# Nanobody swaps against an L,D-transpeptidase family protein

The target was a *Streptomyces* L,D-transpeptidase family protein, possibly a single domain of it.

Target sequence: MTEPPPVLLRPKDGSVPLGWEAIRVARFYGLQVLTRLNPPGTVVIDPVGQAVYLFVALGATGQWPPLPEQGRLTVTTSVDLPPASRRTPPGTYWLVPPSRGAIRLTNADALRKALADLLPEWTGGLR

Starting nanobody, numbered sequentially along the chain: QVQLVESGGGLVQPGRSLRLSCAASGYTFDIYMMAWYRQAPGKQRELVASIFIGGETLYADSVKGRFTISRDNGKNTVYLQMNSLKPEDTAVYYCNVGYKSYWGQGTQVTVSS

This is the structural model for those sequences.
Amino acid sequence: MTEPPPVLLRPKDGSVPLGWEAIRVARFYGLQVLTRLNPPGTVVIDPVGQAVYLFVALGATGQWPPLPEQGRLTVTTSVDLPPASRRTPPGTYWLVPPSRGAIRLTNADALRKALADLLPEWTGGLR
Amino acid sequence: QVQLVESGGGLVQPGRSLRLSCAASGYTFDIYMMAWYRQAPGKQRELVASIFIGGETLYADSVKGRFTISRDNGKNTVYLQMNSLKPEDTAVYYCNVGYKSYWGQGTQVTVSS
């Protein structure tokens, strides 16, 4: 399967537009979704907020069903990216690090399917 | 390329314990997650436990409280301590690294009177 192209980390001066949007989900579900992706892209974990962020191509969630409250699932472009070398707490860190300075995107359809399996309020309730 | 070698399987009586080990070698980058799966005959392979590089763990409900996953990041080795074994735990246990779907050959665990 062709994986999405990598996207550069947030530019320091803000001059380059983001090529991604992030899926924020409660830590419990976010860790589980990683066992269902093959492969996941770059992943940030926020232990204080008890959340995981996965990155998809900007606009890739446009065809997703309305997001459930379950799992605190949201889409955002506002993520405080940790220093490139941060792999452990405290604070946010890279659970799956970027590749050669670039965020690797997760396939949005694969991510949607994996989340839907874990969040029965989402799409599974519509049968 | 990552190579995975499992060990520690065997035949034991119900209620006994086993400790599985898996060593990952040949890697040149961080392994963000190591996991144990198992597959009983005629069933699909299922996740048993995962451990992430930051120390986070996940367990299947059927093993919570009985199994403990741990990791030695200095050796890229993951362990599965299996206590209070039941016949339902009989399966081939496979080690997996989560960045790419690399699998070992598996180690047989048989829990039988």

Nothing was measured at the bench; all structures and effects on binding are model predictions.

## Trial 1

Predicted outcome of K100->N in CDR3: a large stabilization of the complex. The lysine had only grazed the target's loop residue N38, whereas asparagine packed against it and made a hydrogen bond, probably a better fit between two short amides. The binder's E56 lost its packing on target I45. This variant became the running best.

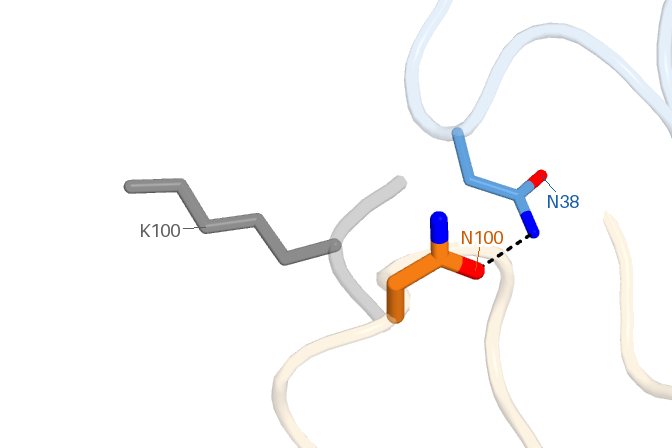
K100->N by target N38, with the old binder laid onto the new pose; in close-ups the old side chain is gray, the new one orange and target residues blue. Only one of the repeated predictions is pictured each time, with dashes for its possible hydrogen bonds; only those that persist from model to model count as bonds in the text.

## Trial 2

With I53->S in CDR2, predicted binding weakened. Isoleucine had packed on the target's strand residue L95, but serine scarcely reached L95 or R87. The lost nonpolar surface apparently outweighed contacts gained by the binder's E56, Y99 and S101. The swap was dropped.

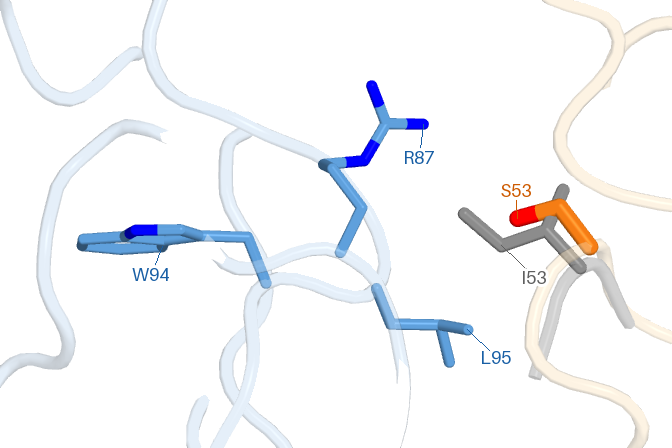
I53->S beside target R87, W94 and L95.

## Trial 3

In simulations, the variant with F52->I in CDR2 and Y99->M in CDR3 bound far less favorably than the running best. F52 had rested on the target's L31, L34 and L95, and Y99 on its P39. The variant had no reliable placement, so the cost of removing either ring could not be traced. Neither swap was kept.

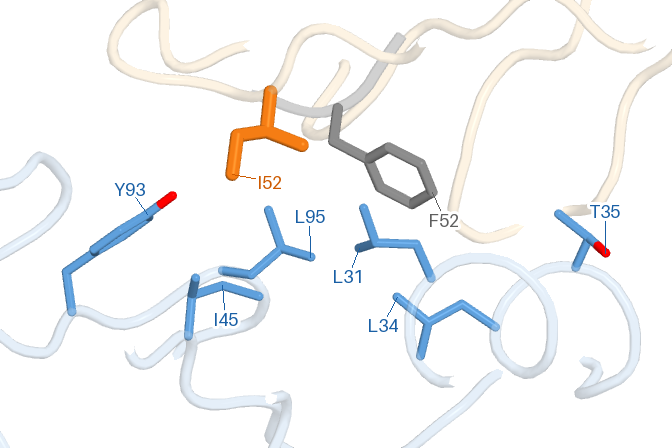
F52->I with target L31, L34, T35, I45, Y93 and L95.

## Trial 4

Predicted outcome of F52->I and I53->R, both in CDR2: a less stable complex. The binder shifted, and I52 kept the target's L31 and L95 while trading L34 for I45. R53 hydrogen-bonded to the L95 backbone but brought its positive charge near the target's R87, and the binder's E56 came off L31. Repulsion or the shift may have contributed. Both swaps were discarded.

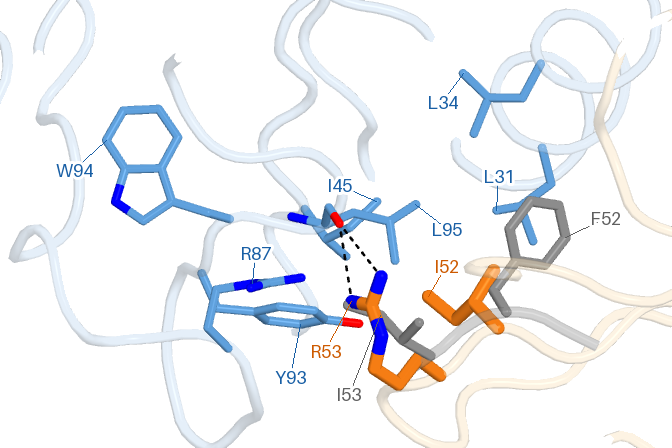
F52->I and I53->R with target L31, L34, I45, R87 and Y93 to L95.

## Trial 5

With M33->W in CDR1 and G54->D in CDR2, predicted binding weakened sharply. M33 had packed on the target's helix at T35, and G54 had lightly touched its P89 and Y93. Both swaps added bulk and one added charge, but without a dependable pose, crowding remained a guess. The running best stood.

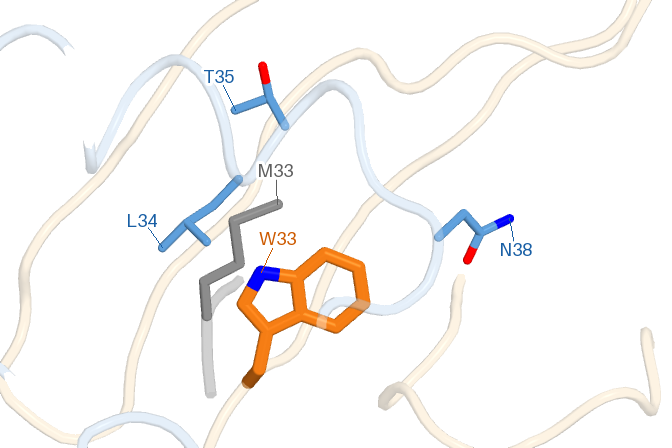
M33->W near target L34, T35 and N38.

## Trial 6

In simulations, the variant with E56->P and L58->G in CDR2 bound far less favorably than the running best. E56 had packed on the target's R27 and L31 and formed a salt bridge with R27, while L58 had covered L31 and Q32. No credible pose emerged, plausibly because the pair removed both a charge and a hydrophobic side chain facing this helix. Both were dropped.

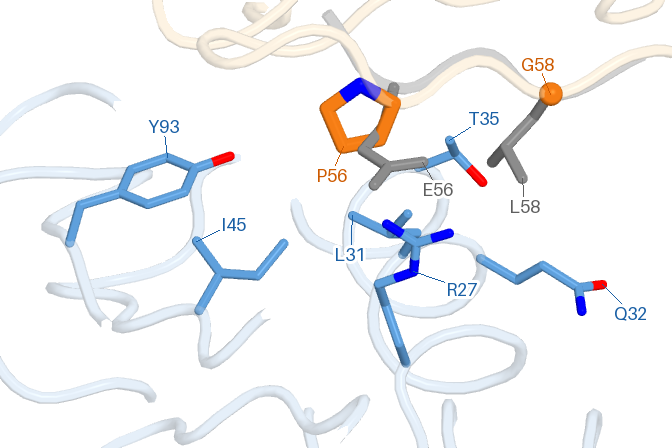
E56->P and L58->G with target R27, L31, Q32, T35, I45 and Y93.

## Trial 7

Predicted outcome of S50->P and I53->R in CDR2, with Y99->M in CDR3: a more stable complex. Proline packed on the target's T35, which serine had only brushed. Position 53 moved from the target's L95 to its R87, packing there despite the like charge, and M99 kept the tyrosine's contact with target P39. The binder's N100 lost its packing on N38.

The firmer contact at T35 may have helped, but no swap was isolated. All three entered the running best.

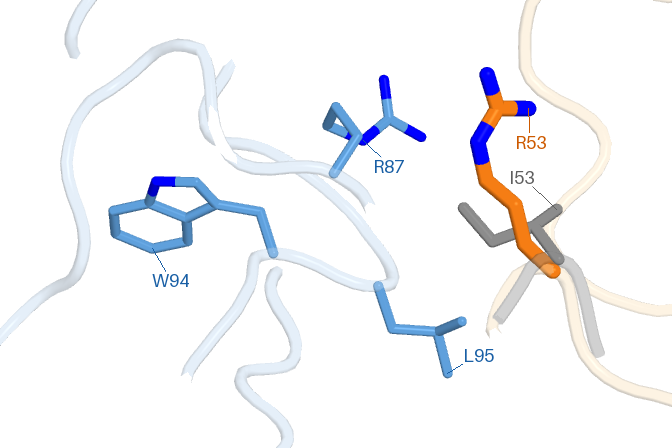
I53->R beside target R87, W94 and L95.

## Trial 8

With E56->I in CDR2, predicted binding weakened. Glutamate had packed on the target's R27 and L31 and hydrogen-bonded to Y93; isoleucine kept only L31. The binder's R53 also exchanged packing on R87 for a hydrogen bond to the L95 backbone. Position 56 seemed to need a polar tip that a hydrocarbon could not supply, and E56 stayed.

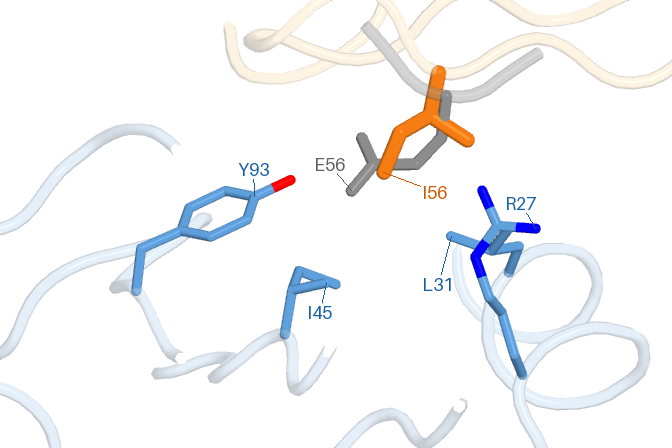
E56->I with target R27, L31, I45 and Y93.

## Trial 9

In simulations, the variant with M33->E in CDR1 and E56->S in CDR2 bound far less favorably than the running best. M33 had been in only light contact with target T35, while E56 had engaged R27, L31 and Y93. The variant could not be placed with confidence. Serine may have been too short, or the new charge unwelcome by the helix. Neither was retained.

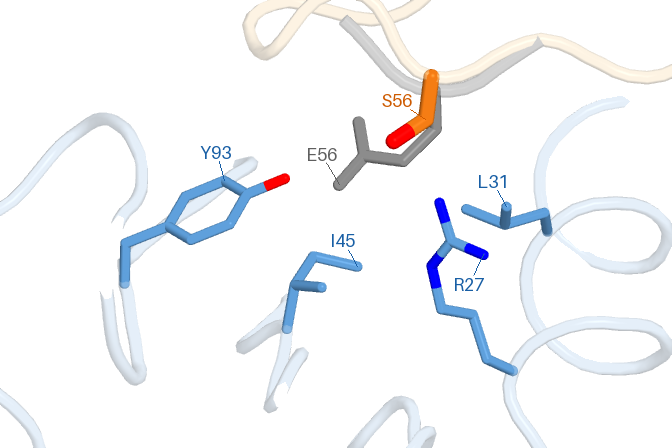
E56->S with target R27, L31, I45 and Y93, the variant laid onto the earlier design's pose.

## Trial 10

Predicted outcome of M33->H in CDR1, with R53->S and G54->N in CDR2: a large destabilization. R53 had packed on the target's R87, while M33 had skimmed T35 and G54 had skimmed P89, Y93 and L95. No trustworthy pose remained to explain the loss, though serine at 53 had also fared poorly alone. All three were discarded.

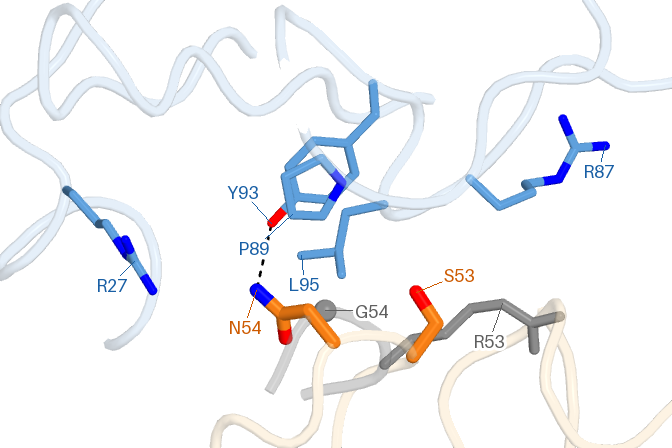
G54->N and R53->S with target R27, R87, P89, Y93 and L95.

## Trial 11

With L58->T in CDR2, plus G98->H and S101->N in CDR3, predicted binding weakened greatly. L58 had spanned the target's F28, L31 and Q32, but threonine reached only L31. H98 made no lasting contact where glycine had grazed N38 and P39, and N101 gained a hydrogen bond to N38. The binder's R53 and E56 lost packing on R87 and R27, respectively. One new bond apparently could not offset so much lost packing, and the running best stood.

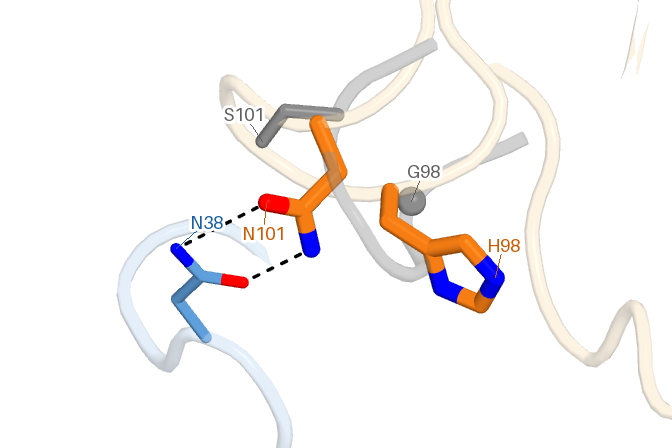
G98->H and S101->N near target N38.

## Trial 12

In simulations, the variant with Y32->F in CDR1, plus F52->W and R53->K in CDR2, bound far less favorably than the running best. Y32 had packed on the target's P40, L95 and V96, F52 on L31, L34 and L95, and R53 on R87. Although each swap kept its chemical class, no convincing pose was found and the cause stayed unclear. None was kept.

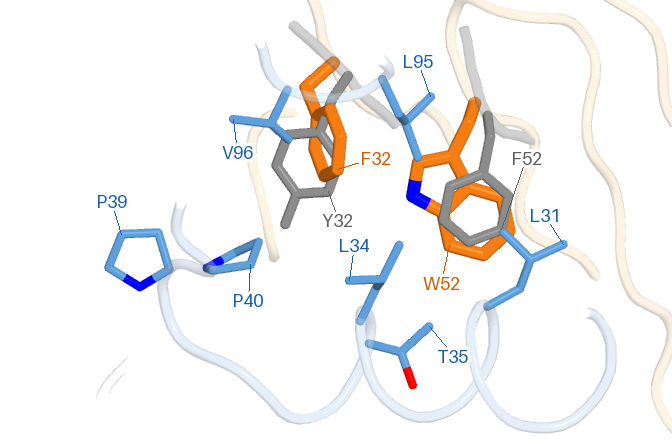
Y32->F and F52->W with target L31, L34, T35, P39, P40, L95 and V96.

## Trial 13

Predicted outcome of G54->L in CDR2: a less stable complex. Leucine packed on the target's T88 and Y93, in a region glycine had only brushed. The binder's R53 gained a hydrogen bond to the R87 backbone, and N100 regained packing on N38. These contacts did not explain the decline; the loop may need a backbone shape that glycine adopts most easily. G54 stayed.

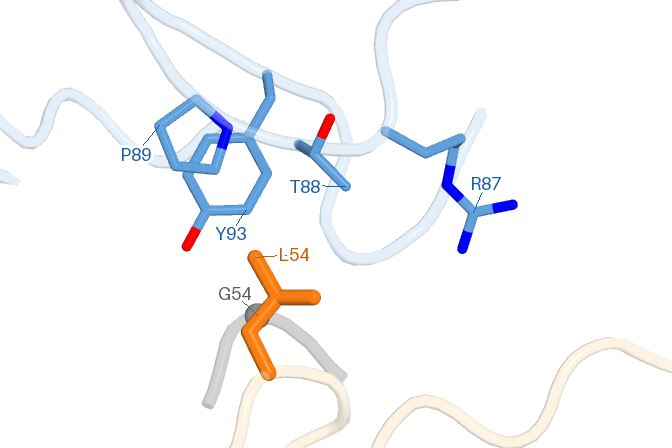
G54->L with target R87, T88, P89 and Y93.

## Trial 14

With Y32->W in CDR1, plus F52->M and R53->Q in CDR2, predicted binding weakened sharply. The binder shifted, and W32 kept the target's L95 and V96 but traded P40 for L34. M52 held only L95, Q53 hardly reached R87, and the binder's E56 lost packing on R27 and L31. The loosened hold on the helix around L31 was a likely cause. All three were dropped.

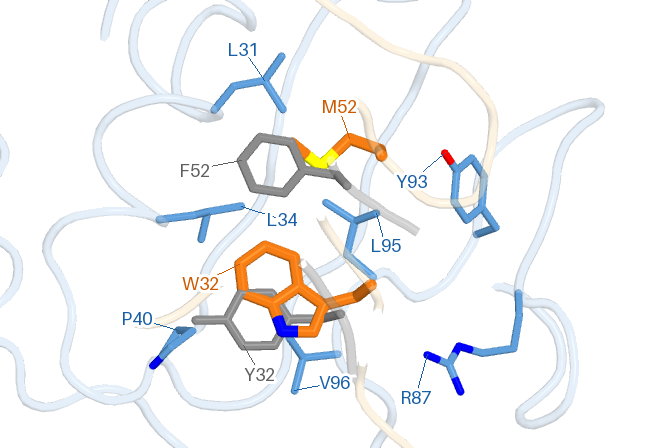
Y32->W and F52->M with target L31, L34, P40, R87, Y93, L95 and V96.

## Trial 15

In simulations, the variant with R53->H and L58->G in CDR2 bound far less favorably than the running best. Histidine still packed on the target's R87 without the like-charge pairing, but glycine gave up the contacts with F28, L31 and Q32, and the pose moved. The bare helix face was the likelier problem, though the swaps were not separated. Neither was kept.

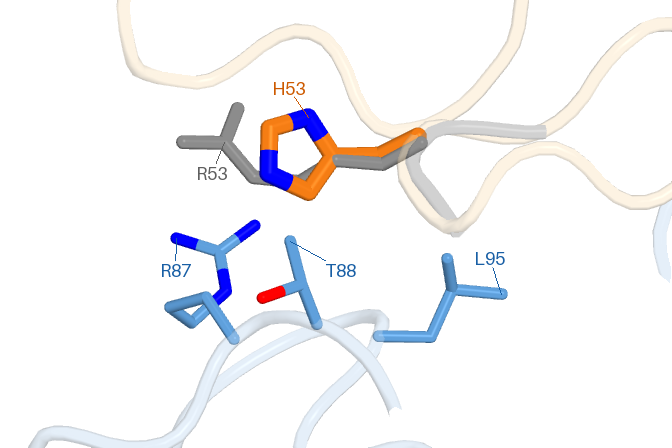
R53->H with target R87, T88 and L95.

## Trial 16

Predicted outcome of F52->I and L58->I in CDR2: a more stable complex. I52 again traded the target's L34 for I45 while keeping L31 and L95, and I58 added R27 to leucine's contacts with F28, L31 and Q32. The binder's M33 picked up L34, E56 packed on Y93 instead of L31, and R53 swapped packing on R87 for a hydrogen bond to the L95 backbone. P50 lost its packing on T35.

F52->I had appeared in two poorer variants, so its value probably depended on its neighbors. Both swaps were kept.

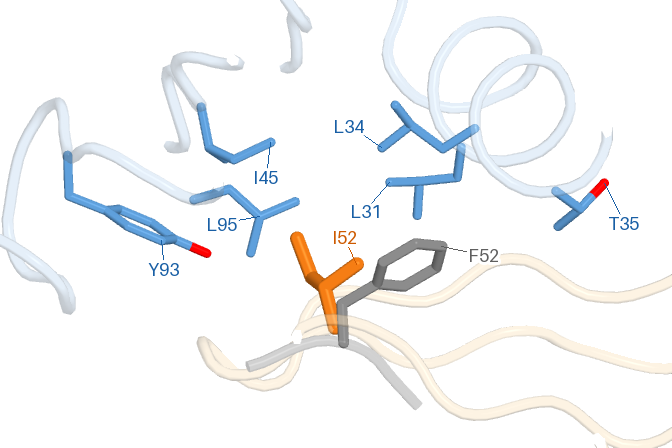
F52->I with target L31, L34, T35, I45, Y93 and L95.

## What the predictions favor

The best design overall came from trial 16 and carried S50->P, F52->I, I53->R, L58->I, Y99->M and K100->N. It had a confidently modelled interface and was predicted to bind far better than the start.

Final sequence: QVQLVESGGGLVQPGRSLRLSCAASGYTFDIYMMAWYRQAPGKQRELVAPIIRGGETIYADSVKGRFTISRDNGKNTVYLQMNSLKPEDTAVYYCNVGMNSYWGQGTQVTVSS

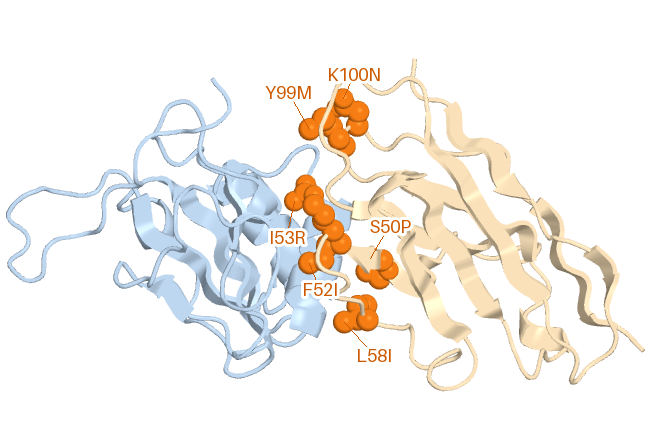
The final complex, with the target pale blue, the binder pale orange and side chains that differ from the start as orange spheres.

The predictions favored hydrophobic cover for the target's helix from R27 to T35 and the strand residues beside it. The binder's I58 lay along that helix, I52 bridged L31, I45 and L95, M33 and framework L47 met T35, and Y32 covered L95 and V96. Position 58 did best with a full-sized aliphatic side chain, while 52 accommodated phenylalanine or, in the right setting, isoleucine.

Among polar residues, the predictions favored glutamate at 56, reaching the target's R27 and Y93. Arginine at 53 hydrogen-bonded to the L95 backbone and was tolerated near the target's R87, perhaps because the binder's D30 formed a salt bridge with R87. Asparagine in place of lysine at 100 gave the only gain from a single swap, although its N38 contact was not prominent in the final interface.

The predictions argued against serine at 53, leucine for G54 and isoleucine for E56, each tested alone. Shrinking position 58 or replacing Y32 or M33 also looked risky, though only in combination with other swaps.